The target was a bacterial SH3 domain-containing protein, with this sequence: MEARHYLVIQDHTSEFPEPITFEKGVPLTVGEKYEGPEGWENWIFCETPGQKGGWVPAQIIENITDNTARAREDYTARELNVQKGEQLIGTRTLNGWVWCQKSGSSESGWVPLENLQVNPAGENGSCDIK

The starting binder was this nanobody, numbered sequentially rather than by an antibody scheme: ELQLVESGGGLVQAGGSLTVSCAASGFTISPPFMGWSRQAPGKERELVAAINKGGRYKYADTVKGRFTISRDNAKNTLYLQMNSLKPEDTAMYYCAASLKPRGGTRLEDYDYWGQGTQVTVSG

Binding was never measured; all structures and effects described here came from computational prediction.

## Variant 1: F33V, P101V, T105I

The combination of F33V in CDR1 with P101V and T105I in CDR3 lowered predicted affinity relative to the starting design, which remained the reference. Binder P101 had nestled among target Y34, W40, W43 and W55, while F33 and T105 lay against target F16, and T105 hydrogen-bonded to the backbone of target T13. The variant could not be placed reliably. Proline rings fit aromatic faces well, so losing P101 was a plausible cause, though not an isolated one.

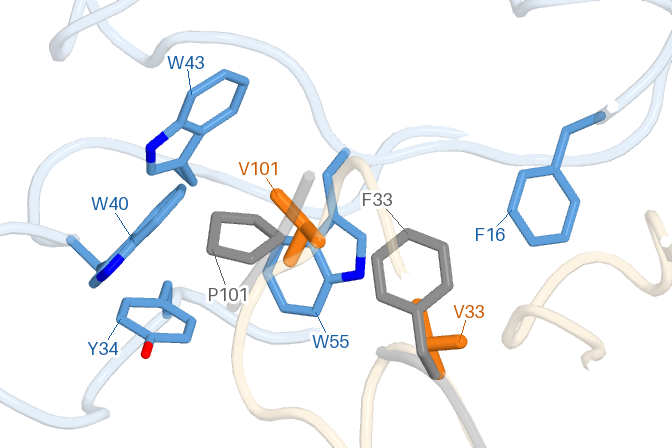
P101V and F33V are overlaid on the reference pose, with old side chains in gray, new ones in orange, and target F16, Y34, W40, W43 and W55 in blue. Only one of the repeated predictions is pictured each time, with dashes for its possible hydrogen bonds; the discussion ignores those that don't recur across predictions.

## Variant 2: K53A, L99Y, R106Y

Together, K53A, L99Y and R106Y made a poorer predicted binder. In the reference, K53 of CDR2 formed a salt bridge with target E32 and rested on target F45 and W55. In CDR3, L99 touched target P37 and hydrogen-bonded through its backbone to target Y34, while R106 only grazed target D11. Alanine offers neither the charge nor the reach of lysine, but with three mutations and an uncertain binding mode, the cause stayed open.

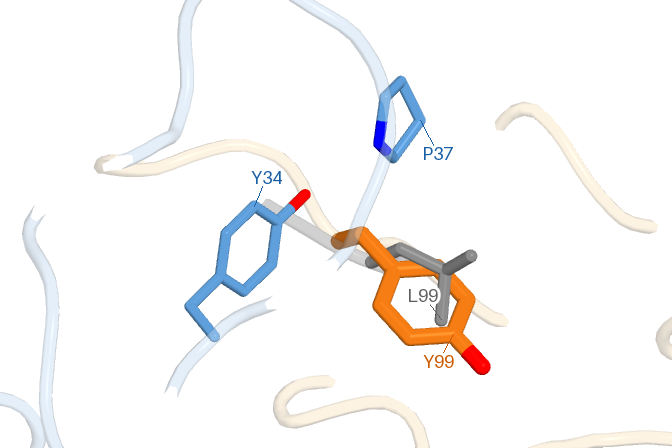
L99Y is superimposed on the reference pose beside target Y34 and P37.

## Variant 3: I29D

I29D in CDR1 was computed to be strongly unfavorable. The isoleucine had packed against target E32 and Y34, and without it no dependable complex emerged. Aspartate probably cost twice over, removing a nonpolar surface and bringing a negative charge near the target's glutamate.

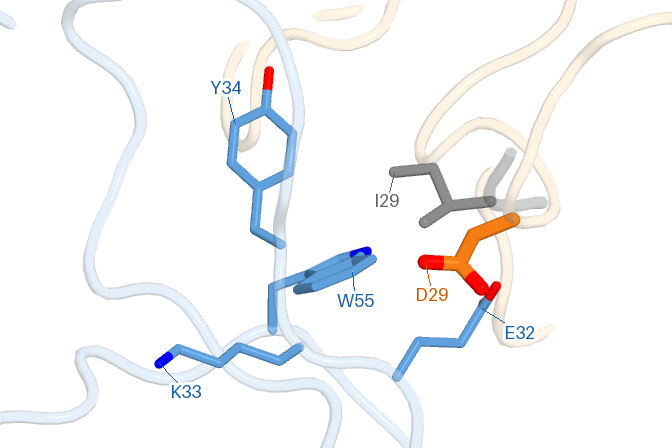
I29D is laid onto the reference pose near target E32, K33, Y34 and W55.

## Variant 4: K53F

With K53F alone, the modelled interaction got weaker. The binder's lysine suited a mixed surface: its methylene groups lay on target F45 and W55, and its charged tip paired with target E32. Phenylalanine is nonpolar but also broad and uncharged, so either shape or the missing salt bridge may explain why the variant had no well-defined placement.

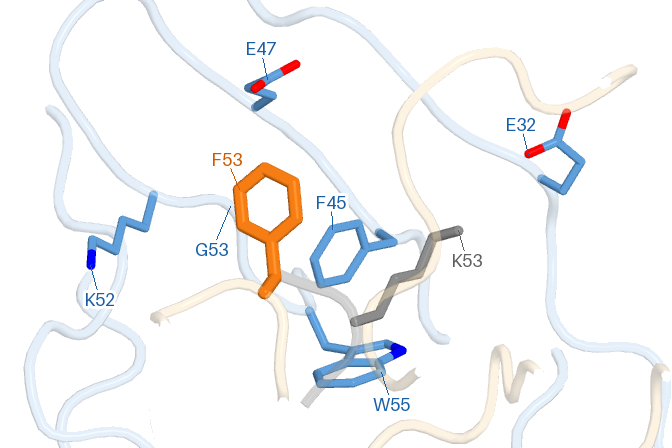
K53F is shown with target residues including E32, F45 and W55.

## Variant 5: K100F

Predicted affinity fell sharply with the CDR3 mutation K100F. The lysine had leaned on target W40, whereas the phenylalanine variant gave no trustworthy geometry. That modest original contact did not explain so large a loss. A neighboring tryptophan was evidently no guarantee that an aromatic replacement would fit.

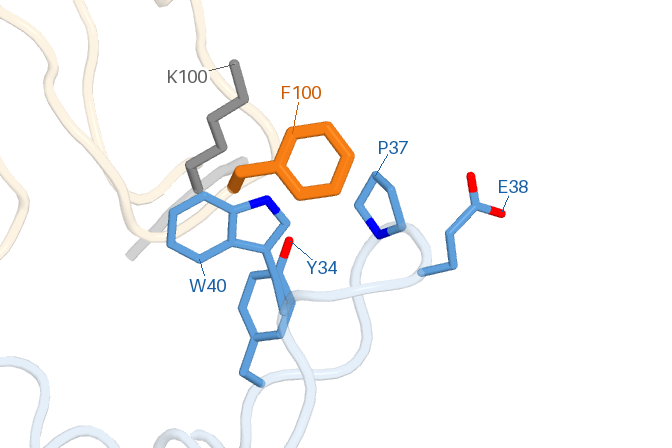
K100F is overlaid on the reference pose with target Y34, P37, E38 and W40.

## Variant 6: P31G, K53Y, T105F

P31G, K53Y and T105F, one in each CDR, were jointly expected to hurt binding. Binder P31 had made no lasting contact, although it may have stiffened CDR1. Tyrosine removed the charge that K53 offered target E32, and phenylalanine removed the hydroxyl of T105, which had hydrogen-bonded to the backbone of target T13. The resulting model was too uncertain to distinguish these effects.

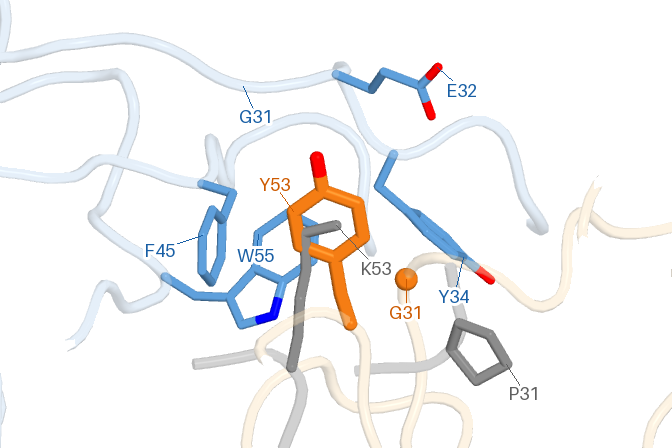
K53Y and P31G appear with target G31, E32, Y34, F45 and W55.

## Variant 7: P32L, P101R, G104T

The variant carrying P32L, P101R and G104T was a much poorer predicted binder. Both binder prolines had rested on target W55, with P101 also meeting the rest of that aromatic cluster, and G104 had brushed target F16. No convincing arrangement replaced these contacts. SH3 domains commonly recognize prolines with aromatic side chains, and larger, more flexible residues may have spoiled a similar fit here.

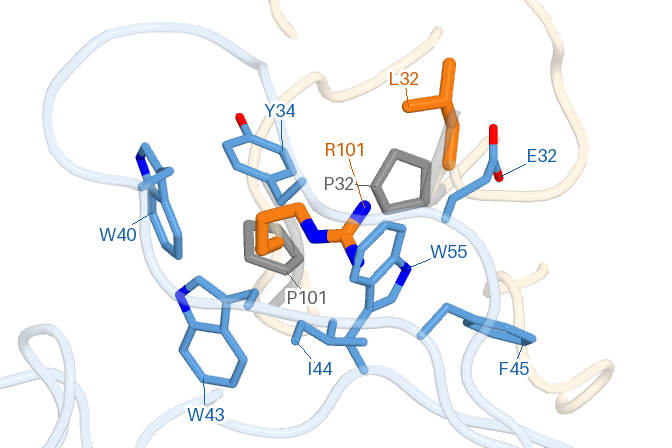
P101R and P32L are superimposed on the reference pose among target residues including Y34, W40, W43 and W55.

## Variant 8: P32V, G54D, K100G

Introducing P32V, G54D and K100G weakened the modelled interaction. Binder P32 and K100 had contacted target W55 and W40, respectively, while G54 in CDR2 lay just within reach of target F45, K52 and G53. The variant's position was unresolved. Reduced packing on the tryptophans and crowding by the aspartate were both possible explanations.

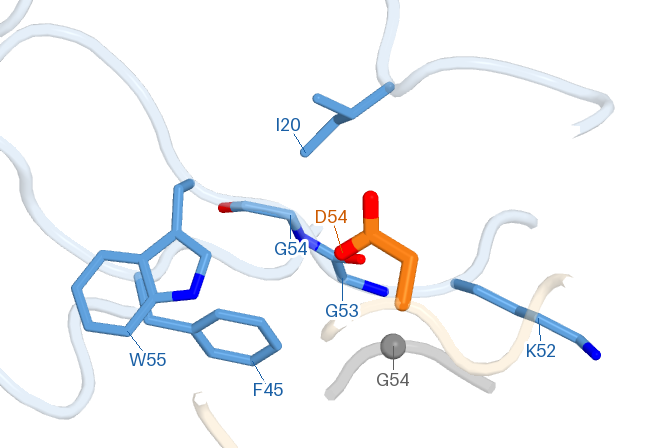
G54D is laid onto the reference pose near target residues including F45, K52, G53 and W55.

## Variant 9: G54A

G54A was computed to be unfavorable, leaving the starting design as the reference. The glycine had only skimmed target F45, K52 and G53, yet adding a methyl group made the pose unreliable. Space may have been tight, or CDR2 may have needed a backbone conformation that glycine adopts most easily.

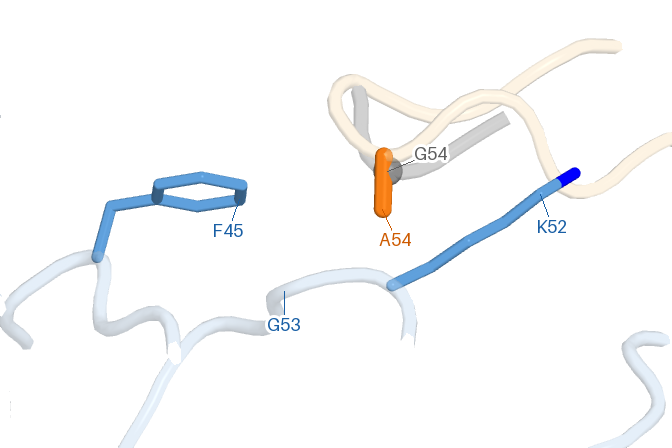
G54A is shown beside target F45, K52 and G53.

## Variant 10: R56S, K58W, L99I

R56S and K58W in CDR2, together with L99I in CDR3, raised predicted affinity, and this variant became the reference. Binder R56 had hydrogen-bonded to the backbone of target P17, E18, K52 and G53; the smaller serine kept the bond to P17 and packed against target F16. W58 retained the packing on target E15 and F16, with a hydrogen bond to E15 in place of the salt bridge. I99 made only glancing contact with target Y34.

Elsewhere, binder N52 gained contact with target F16, T105 with the backbone of target E15, and R106 with target T13, while CDR3 lost packing on target W40 and A77. Closer seating around F16 may have outweighed these losses, but no single mutation could be credited.

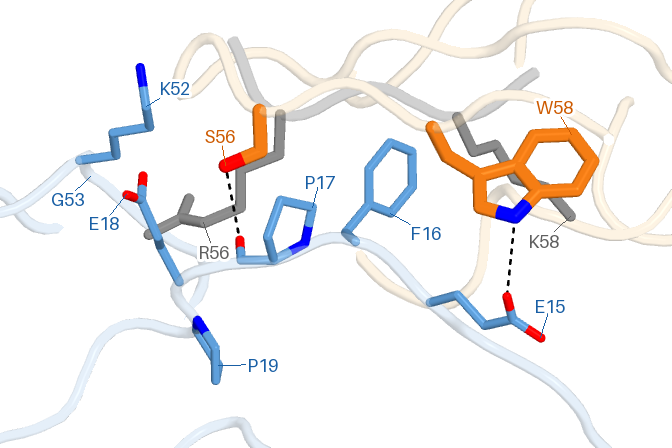
R56S and K58W appear with target E15, F16, P17, E18, P19, K52 and G53.

## Variant 11: W58K

The reversion W58K gave a better predicted binder and was carried forward. Lysine packed on target E15 and F16 as tryptophan had, and restored the salt bridge to E15, a likely source of the gain. Binder R102 also acquired a hydrogen bond to the backbone of target A77, although T105 and R106 gave up contacts with target D11, T13 and E15. The new reference differed from the start only by R56S and L99I, so that pair was favorable without the tryptophan.

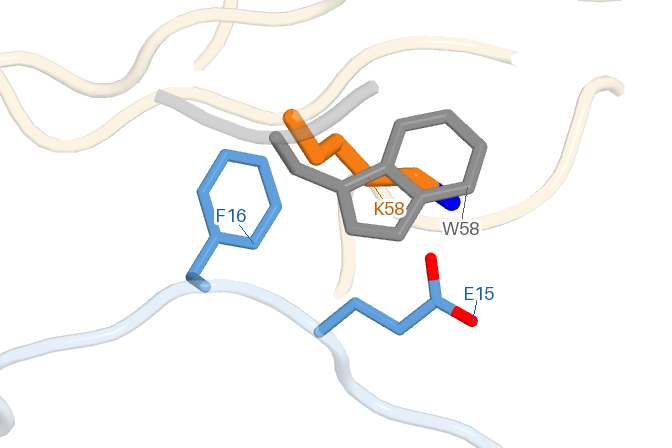
W58K is drawn next to target E15 and F16.

## Variant 12: K58D

Predicted affinity was lower with K58D, and the lysine was retained. Its salt bridge and packing gave way to a binder carboxylate close to that of target E15. The order at this position, with lysine ahead of both tryptophan and aspartate, was consistent with a preference for complementary charge.

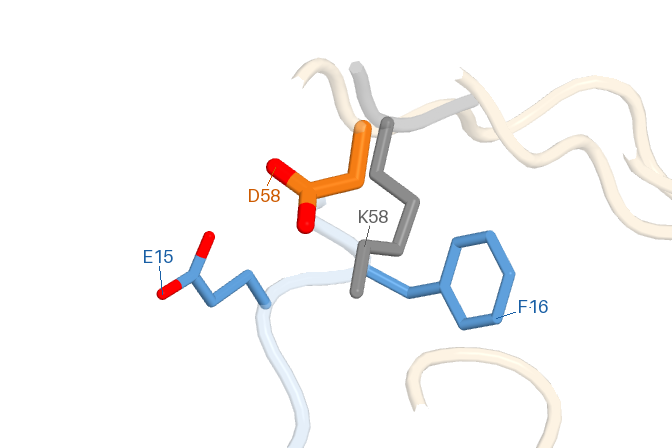
K58D is shown with target E15 and F16.

## Variant 13: P32I

P32I was expected to hurt binding badly. This CDR1 proline had sat against target W55, and the isoleucine variant found no reliable orientation. Since both residues are nonpolar, the result suggested that proline's compact ring or its restraint of the backbone mattered more than hydrophobicity alone.

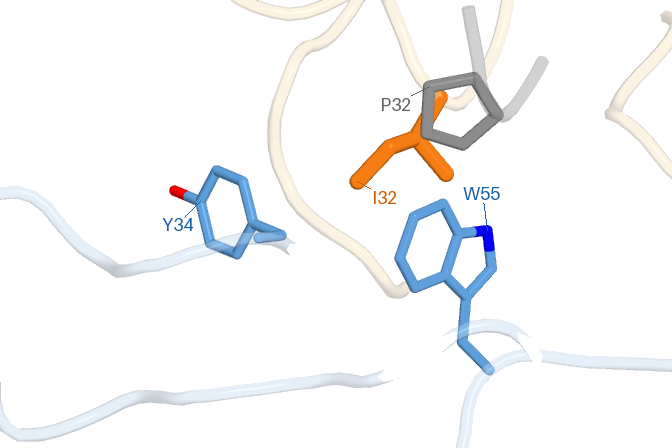
P32I appears beside target Y34 and W55.

## Variant 14: F33Y, K53Y, T105F

The modelled interaction became far weaker with F33Y, K53Y and T105F. Binder F33 and T105 had both touched target F16, and K53 had paired with target E32. The mutations added bulk around F16 and removed that ion pair, either of which might have left the complex so poorly defined.

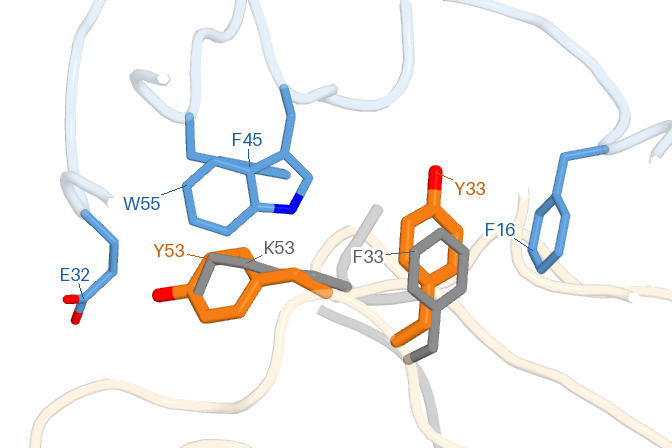
K53Y and F33Y are drawn with target F16, E32, F45 and W55.

## Variant 15: K53Y

On its own, K53Y was computed to be highly unfavorable. No credible pose remained once the lysine's contacts with target E32, F45 and W55 were disturbed, so this mutation was sufficient for a large loss without its earlier companions. As with phenylalanine, an aromatic ring apparently could not replace a slender chain ending in a positive charge.

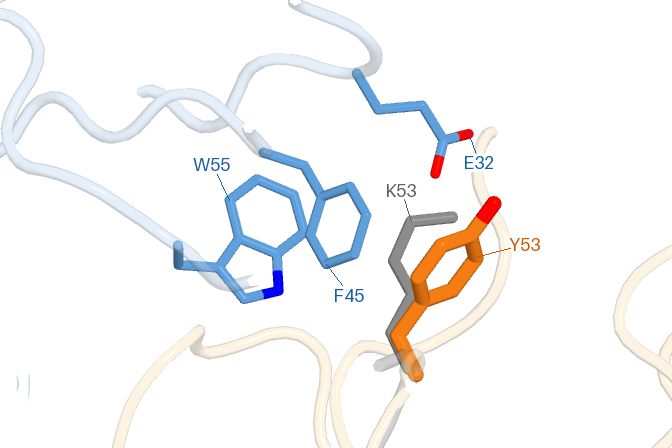
K53Y is overlaid on the reference pose with target E32, F45 and W55.

## Variant 16: F33A

F33A in CDR1 strengthened the modelled interaction and joined R56S and L99I in the reference. Alanine still reached target F16, despite having only a methyl group. Binder K58 lost its packing on F16, and T105 lost its contacts with target T13 and S14, so the contacts alone did not explain the improvement. The smaller residue may have let the target's ring settle with less strain.

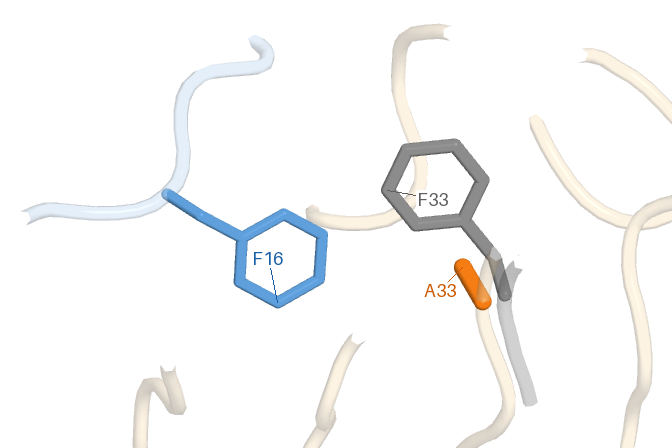
F33A is shown against target F16.

## Variant 17: I29F, K53Y, T105F

Combining I29F, K53Y and T105F gave much lower predicted affinity. In the reference, binder I29 lay against target E32 and W55, K53 bridged to E32, and T105 met target E15 and F16. The new rings could not be located with confidence. Because K53Y had been very damaging alone, the result said little about the other two mutations.

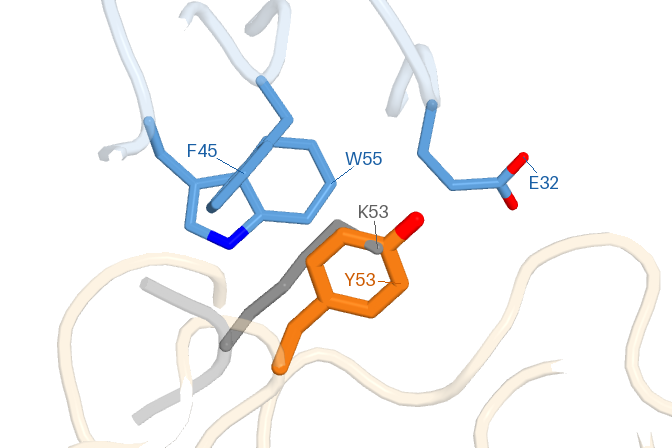
K53Y appears among target E32, F45 and W55.

## Variant 18: R102N

R102N in CDR3 produced a poorer predicted binder and was not kept. Arginine had packed on target W43, E79 and W97, hydrogen-bonded to target Y75 and the backbone of A77, and formed a salt bridge with E79. Asparagine preserved only the tryptophan contacts, presumably because it lacked the length and charge to engage the polar partners.

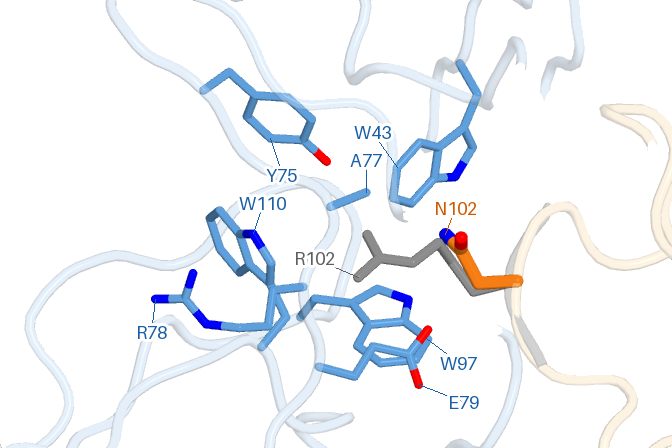
R102N is drawn with target residues including W43, Y75, A77, E79 and W97.

## What the predictions favored

The best design was variant 16, which carried F33A, R56S and L99I. It was a far better predicted binder than the start, with a confidently modelled interface and this sequence: ELQLVESGGGLVQAGGSLTVSCAASGFTISPPAMGWSRQAPGKERELVAAINKGGSYKYADTVKGRFTISRDNAKNTLYLQMNSLKPEDTAMYYCAASIKPRGGTRLEDYDYWGQGTQVTVSG

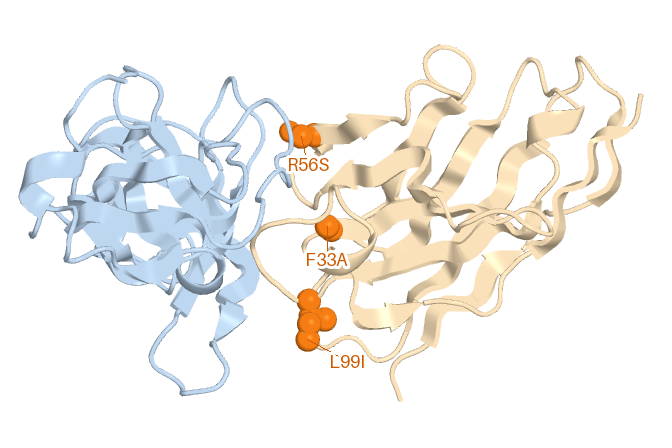
The whole final complex is shown with the target in pale blue, the binder in pale orange, and the side chains that differ from the start as orange spheres.

On the target's aromatic surface, the predictions favored prolines: binder P32 against target W55, and P101 among target Y34, W43 and W55, although only P32 was tested alone. Nonpolar I29 packed alongside them. Where aromatic and acidic target residues lay together, long, positively charged side chains were preferred. Binder K53 served target E32, F45 and W55, and R102 served target W43, E79 and W97. Lysine was also the best residue tried at binder position 58, near target E15, although it was not among the final model's main contacts.

Around target F16, the favored binder surface consisted of fairly small residues: A33, A50, N52, S56 and T105. The evidence was direct for alanine at position 33, whereas the benefit of S56 was never separated from that of I99.

The predictions argued against acidic residues at binder positions 29 and 58, aromatic rings at 53, phenylalanine at 100, isoleucine at 32, asparagine at 102, and even an added methyl group at G54. Added bulk was no substitute for matching the target's shape and charge.